Interviewer: What surface does this minibinder cover on its target, a DUF7770 domain-containing protein from Agaricus bisporus?

Designer: An exposed strand edge, its flanking loops and a neighboring helix. All structures and binding outcomes here are predictions from modeled complexes, not measurements.

Interviewer: The target sequence is: MPIDLSGFETSGYDSTFENSELGSFVVSTTPVLNSNPPIHHWRASALYKINEETRSTVLDACTGPGTEFPDNMIIKVTNKDFDMVPEATIQWVYDSFSDREPRVTLKQILELMVSYKMHAFRSDKNGHGCLTWVSGLLIVLERRGILPAGSYEEVKKVAEKAGLRGRVPGDCDDTRNADFIYPGIF

The starting binder is: MSEERREKLREIFRFALANPEEYIVEDDDGRPVAIRRPGTLILRLDDASYERLARAYEEARRR

How do they meet?

Designer: The binder's third strand and adjoining loops pair with target Thr89 to Asp95, while its first helix covers the preceding loop. Substitutions are always in the binder, and every residue we number above 63 is the target's.

Interviewer: Is Arg6→Leu, Arg10→Met, Gly39→Ala and Leu41→Phe better, worse or the same for binding?

Designer: Far worse, by prediction, with no reliable pose. In the first helix, Arg6 lay against target Pro86 and Arg10 formed a salt bridge with Asp83. Gly39 and Leu41 made backbone hydrogen bonds to Asp95 and Val93. Lost charge or added bulk could be responsible.

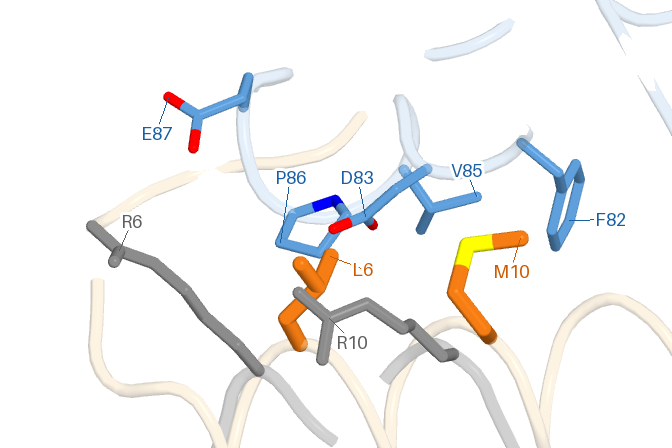
Arg10→Met and Arg6→Leu overlaid on the earlier pose near Asp83 and Pro86, with old side chains gray, new ones orange and target residues blue. Each close-up shows one of several predicted models, with close polar atoms joined by dashes; some don't hold up in repeat predictions, and the text doesn't count them.

Interviewer: How does binding shift, if at all, with Thr40→Val?

Designer: Upward, in the prediction, so this becomes the working design. Threonine, on the third strand, touched target Trp92 and Tyr94; valine keeps only Trp92. Replacing a hydroxyl with a methyl probably suits that aromatic neighbor while preserving a strand-friendly shape.

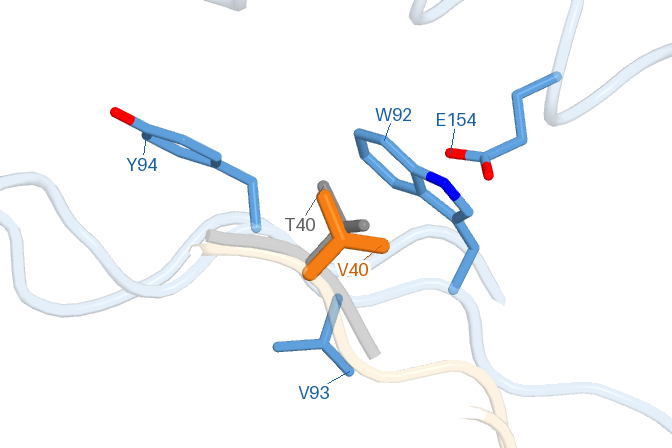
Thr40→Val beside target Trp92 and Tyr94.

Interviewer: Would Arg44→Asp outcompete the working design?

Designer: No, it is predicted to lose heavily, with no convincing pose. This third-strand arginine only grazed target Thr89, so its contacts don't explain the loss.

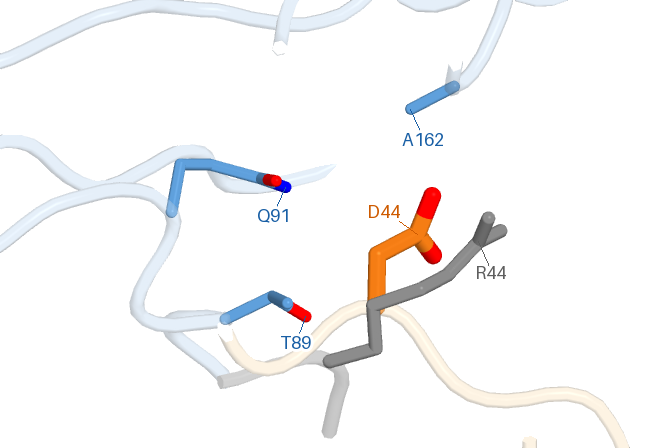
Arg44→Asp near target Thr89 and Gln91.

Interviewer: Would I regret ordering Arg10→Glu, Gly39→Ala, Val40→Met and Arg44→Glu?

Designer: Probably; predicted binding is far worse and the pose uncertain. Glutamate replaces the partner of target Asp83 with a like charge, and the other substitutions all alter the pairing segment. None can be singled out.

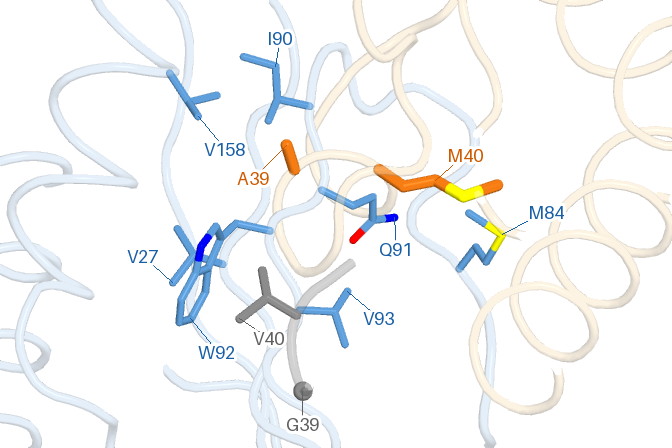
Val40→Met and Gly39→Ala overlaid on the earlier pose near target Trp92 and Val93.

Interviewer: Better, worse or the same with Arg10→Asn, Phe13→Thr, Arg36→His and Leu41→Phe?

Designer: Far worse, the model says, without a dependable pose. Arg10 and second-strand Arg36 bridged to target Asp83 and Asp95, and first-helix Phe13 covered Met84 and Val93. Their shorter replacements plausibly supply neither the charge nor the nonpolar cover.

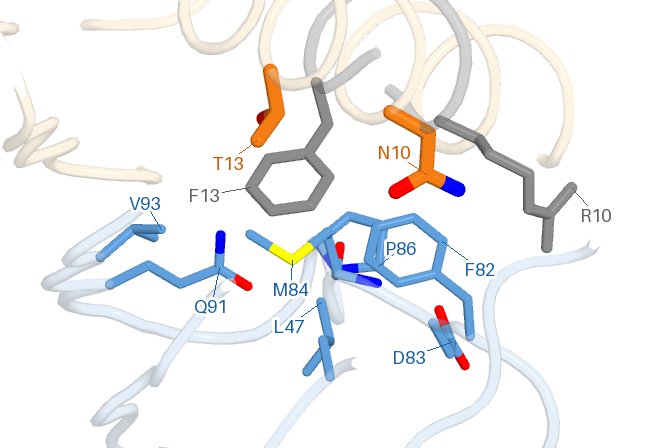
Phe13→Thr and Arg10→Asn near target Asp83, Met84 and Val93.

Interviewer: Does binding shift with Arg6→Leu, Arg37→Met, Leu41→Asp and Leu43→Tyr?

Designer: Sharply downward, as computed, and no pose is trustworthy. In the working design, Arg6 bridges to target Asp83 and second-strand Arg37 to Glu154; neutral replacements cannot. Aspartate, a poor strand former, may also upset the pairing of Leu41 and Leu43 with Val93 and Gln91.

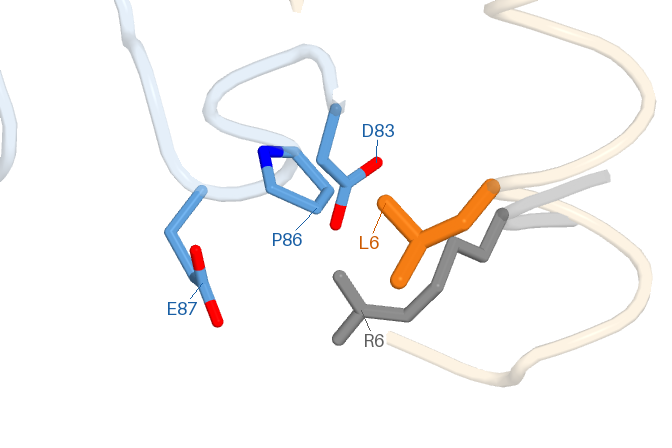
Arg6→Leu overlaid on the earlier pose near target Asp83, Pro86 and Glu87.

Interviewer: Would Met1→Phe outcompete the working design?

Designer: No, it would be expected to lose. The terminal residue goes from brushing target Glu87 to brushing Pro86, while binder Leu45 loses its packing against Ala88. The ring apparently finds little to grip.

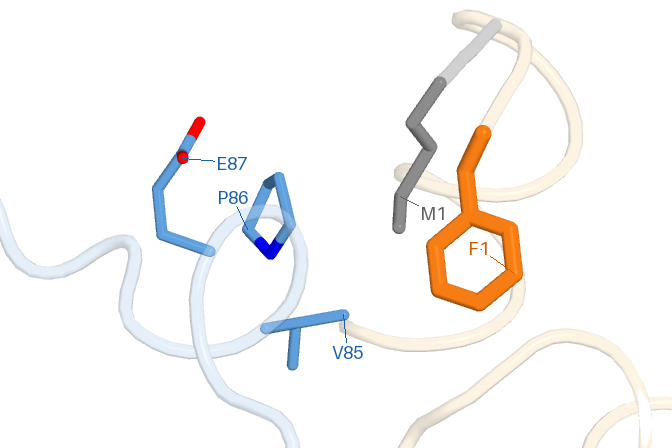
Met1→Phe near target Pro86 and Glu87.

Interviewer: Is Leu41→Lys an order I'd regret?

Designer: Probably; predicted binding collapses, leaving no credible pose. Leucine's backbone bonded to target Val93. Lysine could make that bond too, so I suspect its charge is unwelcome beside the nonpolar valine or within the binder's fold.

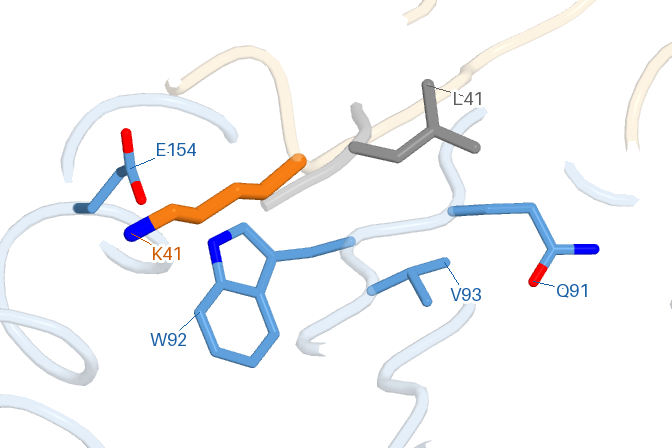
Leu41→Lys overlaid on the earlier pose near target Gln91 and Val93.

Interviewer: Is Val40→Tyr better, worse or the same?

Designer: Far worse, by prediction. Valine rested on target Trp92; tyrosine lies against Glu154 instead, and binder Arg37 loses its salt bridge there. The site seems to suit a compact side chain.

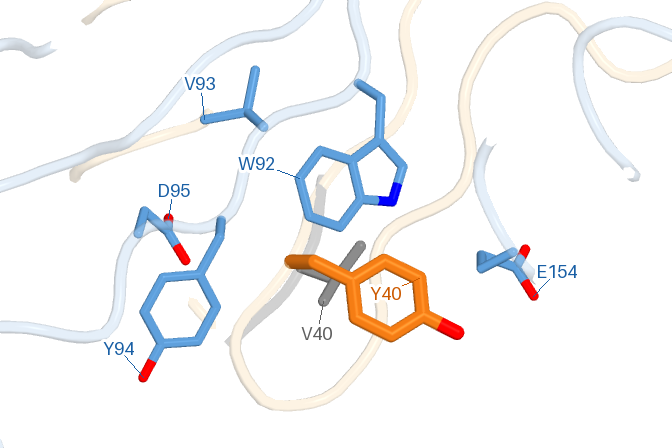
Val40→Tyr near target Trp92 and Glu154.

Interviewer: Which way does binding move with Arg6→Asp, Arg10→Leu, Leu17→Ser and Leu43→Ile?

Designer: Downward, in the model. Both salt bridges to target Asp83 go, and Asp6 sits near the like-charged Glu87, although Leu10 packs against Met84. First-helix Ser17 only skims Asp95, where leucine packed. Ile43 keeps its backbone bond, but Leu45 leaves Ala88. The acidic loop may disfavor the charge changes.

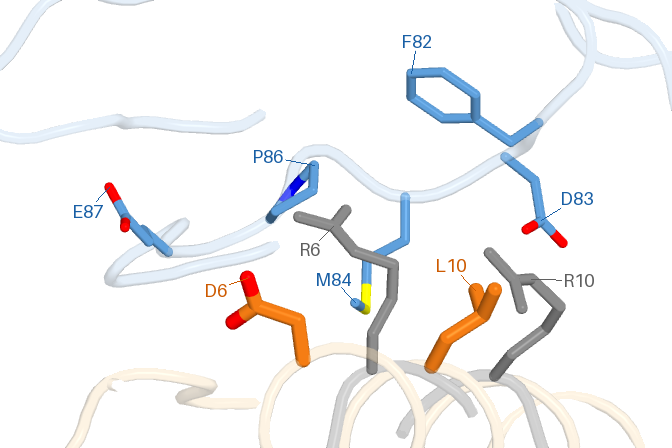
Arg6→Asp and Arg10→Leu near target Asp83, Met84 and Glu87.

Interviewer: Would Phe13→Met outcompete the working design?

Designer: Plausibly not; the predictions look evenly matched. Methionine keeps target Met84 but loses Val93, suggesting that another sizable nonpolar side chain can serve. Phenylalanine stays.

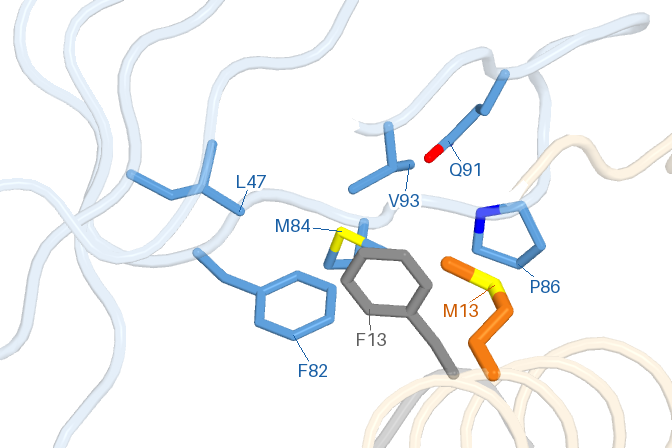
Phe13→Met near target Met84 and Val93.

Interviewer: Would I regret Arg31→Glu, Leu43→Met, Arg44→Asp and Leu45→Gly?

Designer: No, predicted binding improves, and all four enter the working design. Asp44 packs against target Ile90 and bridges to Arg165. Met43 and loop residue Gly45 keep their backbone bonds, though glycine gives up packing on Ala88 and Gln91. In another loop, Glu31 newly grazes Lys161, which also bonds to binder Pro32's backbone. Binder Arg14 takes over the Asp83 bridge from Arg10.

Arg44→Asp fared badly alone, so context matters. Perhaps glycine's flexibility lets the aspartate reach its partner, but no variant isolates that.

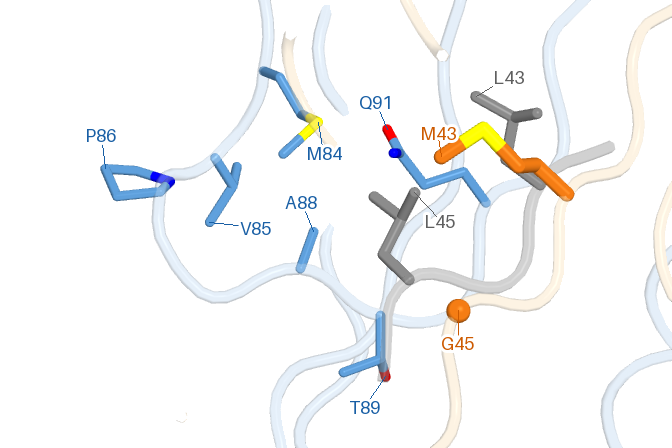
Leu45→Gly and Leu43→Met near target Ala88, Thr89 and Gln91.

Interviewer: Better, worse or the same with Glu22→Pro, Glu26→Arg and Ala34→Leu?

Designer: Better, as computed, and they carry forward. These positions, in a loop and the first two strands, make no lasting target contact before or after, yet Asp44 gains a bridge to target Arg167. The effect may come indirectly through the binder's fold.

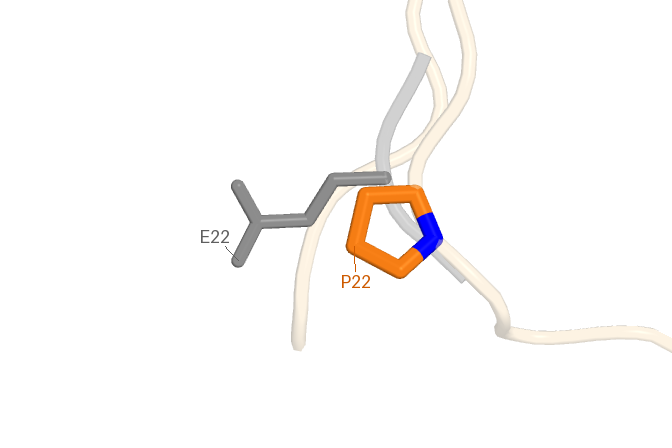
Glu22→Pro, with no target residue close enough to draw.

Interviewer: How does binding shift with Arg10→Ser, Leu17→Val and Glu31→Asp?

Designer: Steeply downward, by prediction. Position 10 still skims target Met84, position 17 loses a light touch on Val93, and Asp31 packs more closely against Lys161. Those small differences don't explain the drop, though serine and valine could weaken the helix.

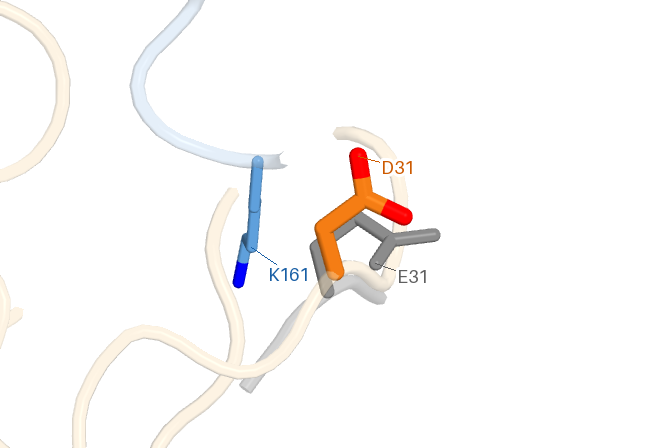
Glu31→Asp beside target Lys161.

Interviewer: Would Arg14→Lys outcompete the working design?

Designer: No, it is predicted to lose. The first-helix arginine bridged to target Asp83; lysine hardly reaches it, and binder Phe13 loses that contact too. Charge is unchanged, so arginine's reach and forked tip probably matter.

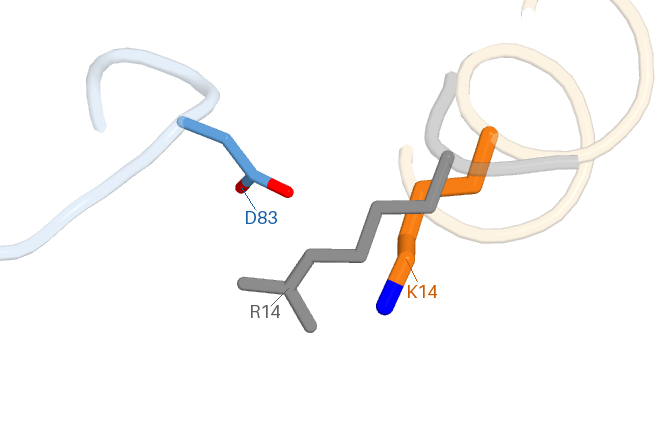
Arg14→Lys beside target Asp83.

Interviewer: Would I regret ordering Arg37→Pro, Leu41→Met and Ile42→Phe?

Designer: Probably; expected binding is far worse, with no settled pose. Proline cannot bridge to target Glu154, and the others alter third-strand packing: Leu41 against Val93, and Ile42 against Trp92, Glu154 and Val158. Any could contribute.

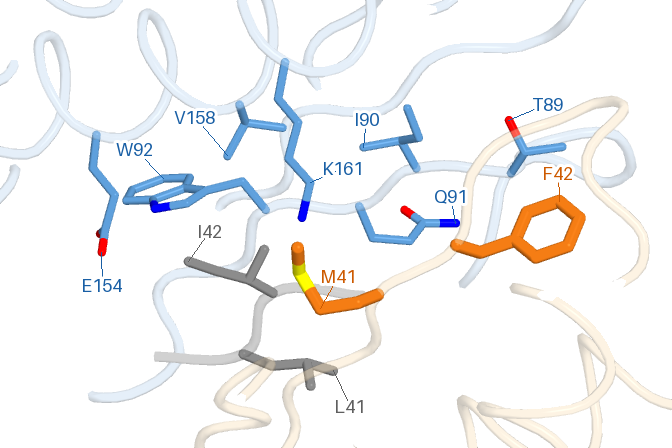
Ile42→Phe and Leu41→Met overlaid on the earlier pose near target Trp92, Glu154 and Val158.

Interviewer: Is Tyr23→Phe, Met43→Ile, Asp44→Ala and Glu58→Asp better, worse or the same?

Designer: Far worse, in the prediction. Alanine forfeits the bridges to target Arg165 and Arg167, a likely but unisolated cause. Gly45 loses its bond to Thr89, and Phe13 and Arg14 leave Asp83, although Arg10 regains it and Ile43 adds packing against Ile90. Positions 23 and 58, in the first strand and second helix, stay off the interface.

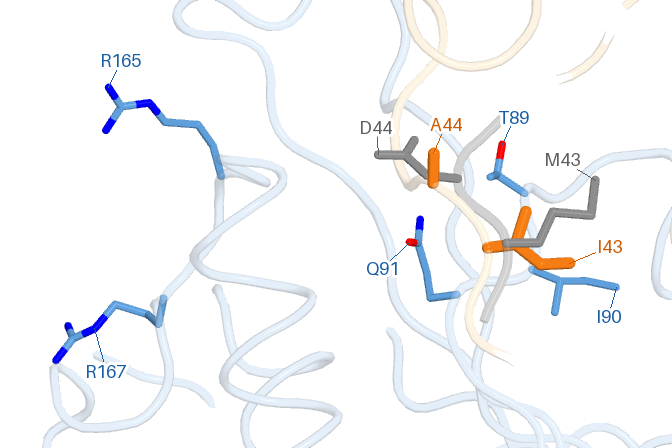
Met43→Ile and Asp44→Ala near target Ile90, Arg165 and Arg167.

Interviewer: Does binding shift with Leu17→His, Pro32→Lys, Gly39→Val and Asp44→Val?

Designer: Far downward, as modeled, with no reliable pose. Leu17 only brushed target Val93 and Asp95. Valine cannot replace Asp44's salt bridges and may strain the loop at Gly39, while lysine adds a like charge where Pro32 bonded to Lys161. The causes can't be separated.

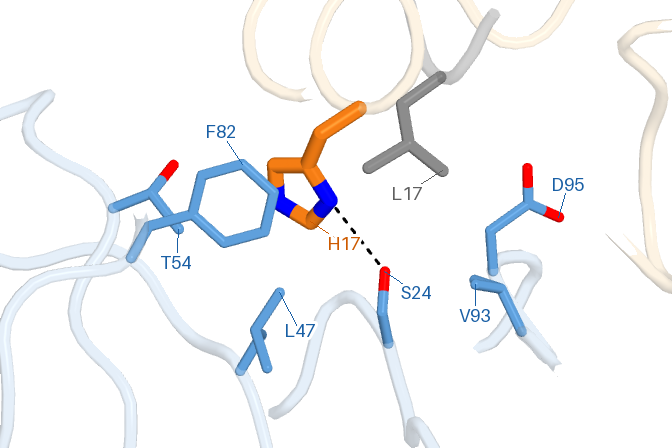
Leu17→His near target Val93 and Asp95.

Interviewer: Which design comes out best?

Designer: The one carrying Glu22→Pro, Glu26→Arg, Arg31→Glu, Ala34→Leu, Thr40→Val, Leu43→Met, Arg44→Asp and Leu45→Gly. It is predicted to bind far better than the start, with a confidently modeled interface.

Its sequence is: MSEERREKLREIFRFALANPEPYIVRDDDGEPVLIRRPGVLIMDGDDASYERLARAYEEARRR

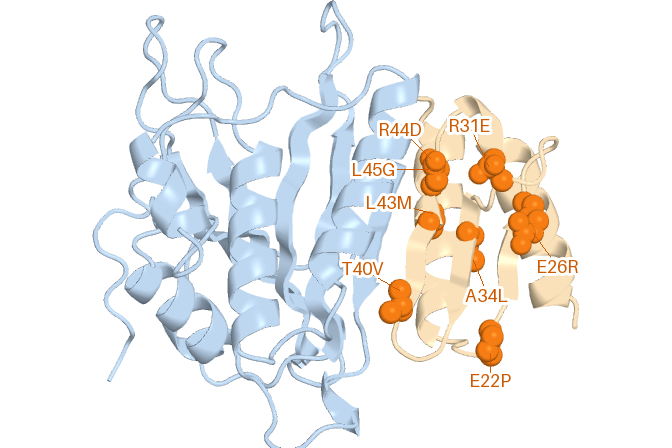
The final complex, with the target pale blue, the binder pale orange and side chains that differ from the start as orange spheres.

Interviewer: What does this target want from a binder?

Designer: The predictions favor backbone pairing from binder positions 39, 41, 43 and 45 to target Asp95, Val93, Gln91 and Thr89. Nonpolar side chains support it: compact valine at 40, leucine at 41, isoleucine at 42 against Trp92 and Val158, and phenylalanine or methionine at 13 over Met84.

Around that, they favor matched charges. Binder arginines 6, 14, 36 and 37 meet target Glu87, Asp83, Asp95 and Glu154. Asp46 meets Arg167, and Asp44 meets both Arg165 and Arg167, though it is favorable only alongside its accompanying substitutions.

They argue against tyrosine at 40, lysine at 14 or 41 and phenylalanine at 1. Less certainly, since these changes came in groups, they discourage replacing Gly39 or putting acids opposite the target's acidic loop.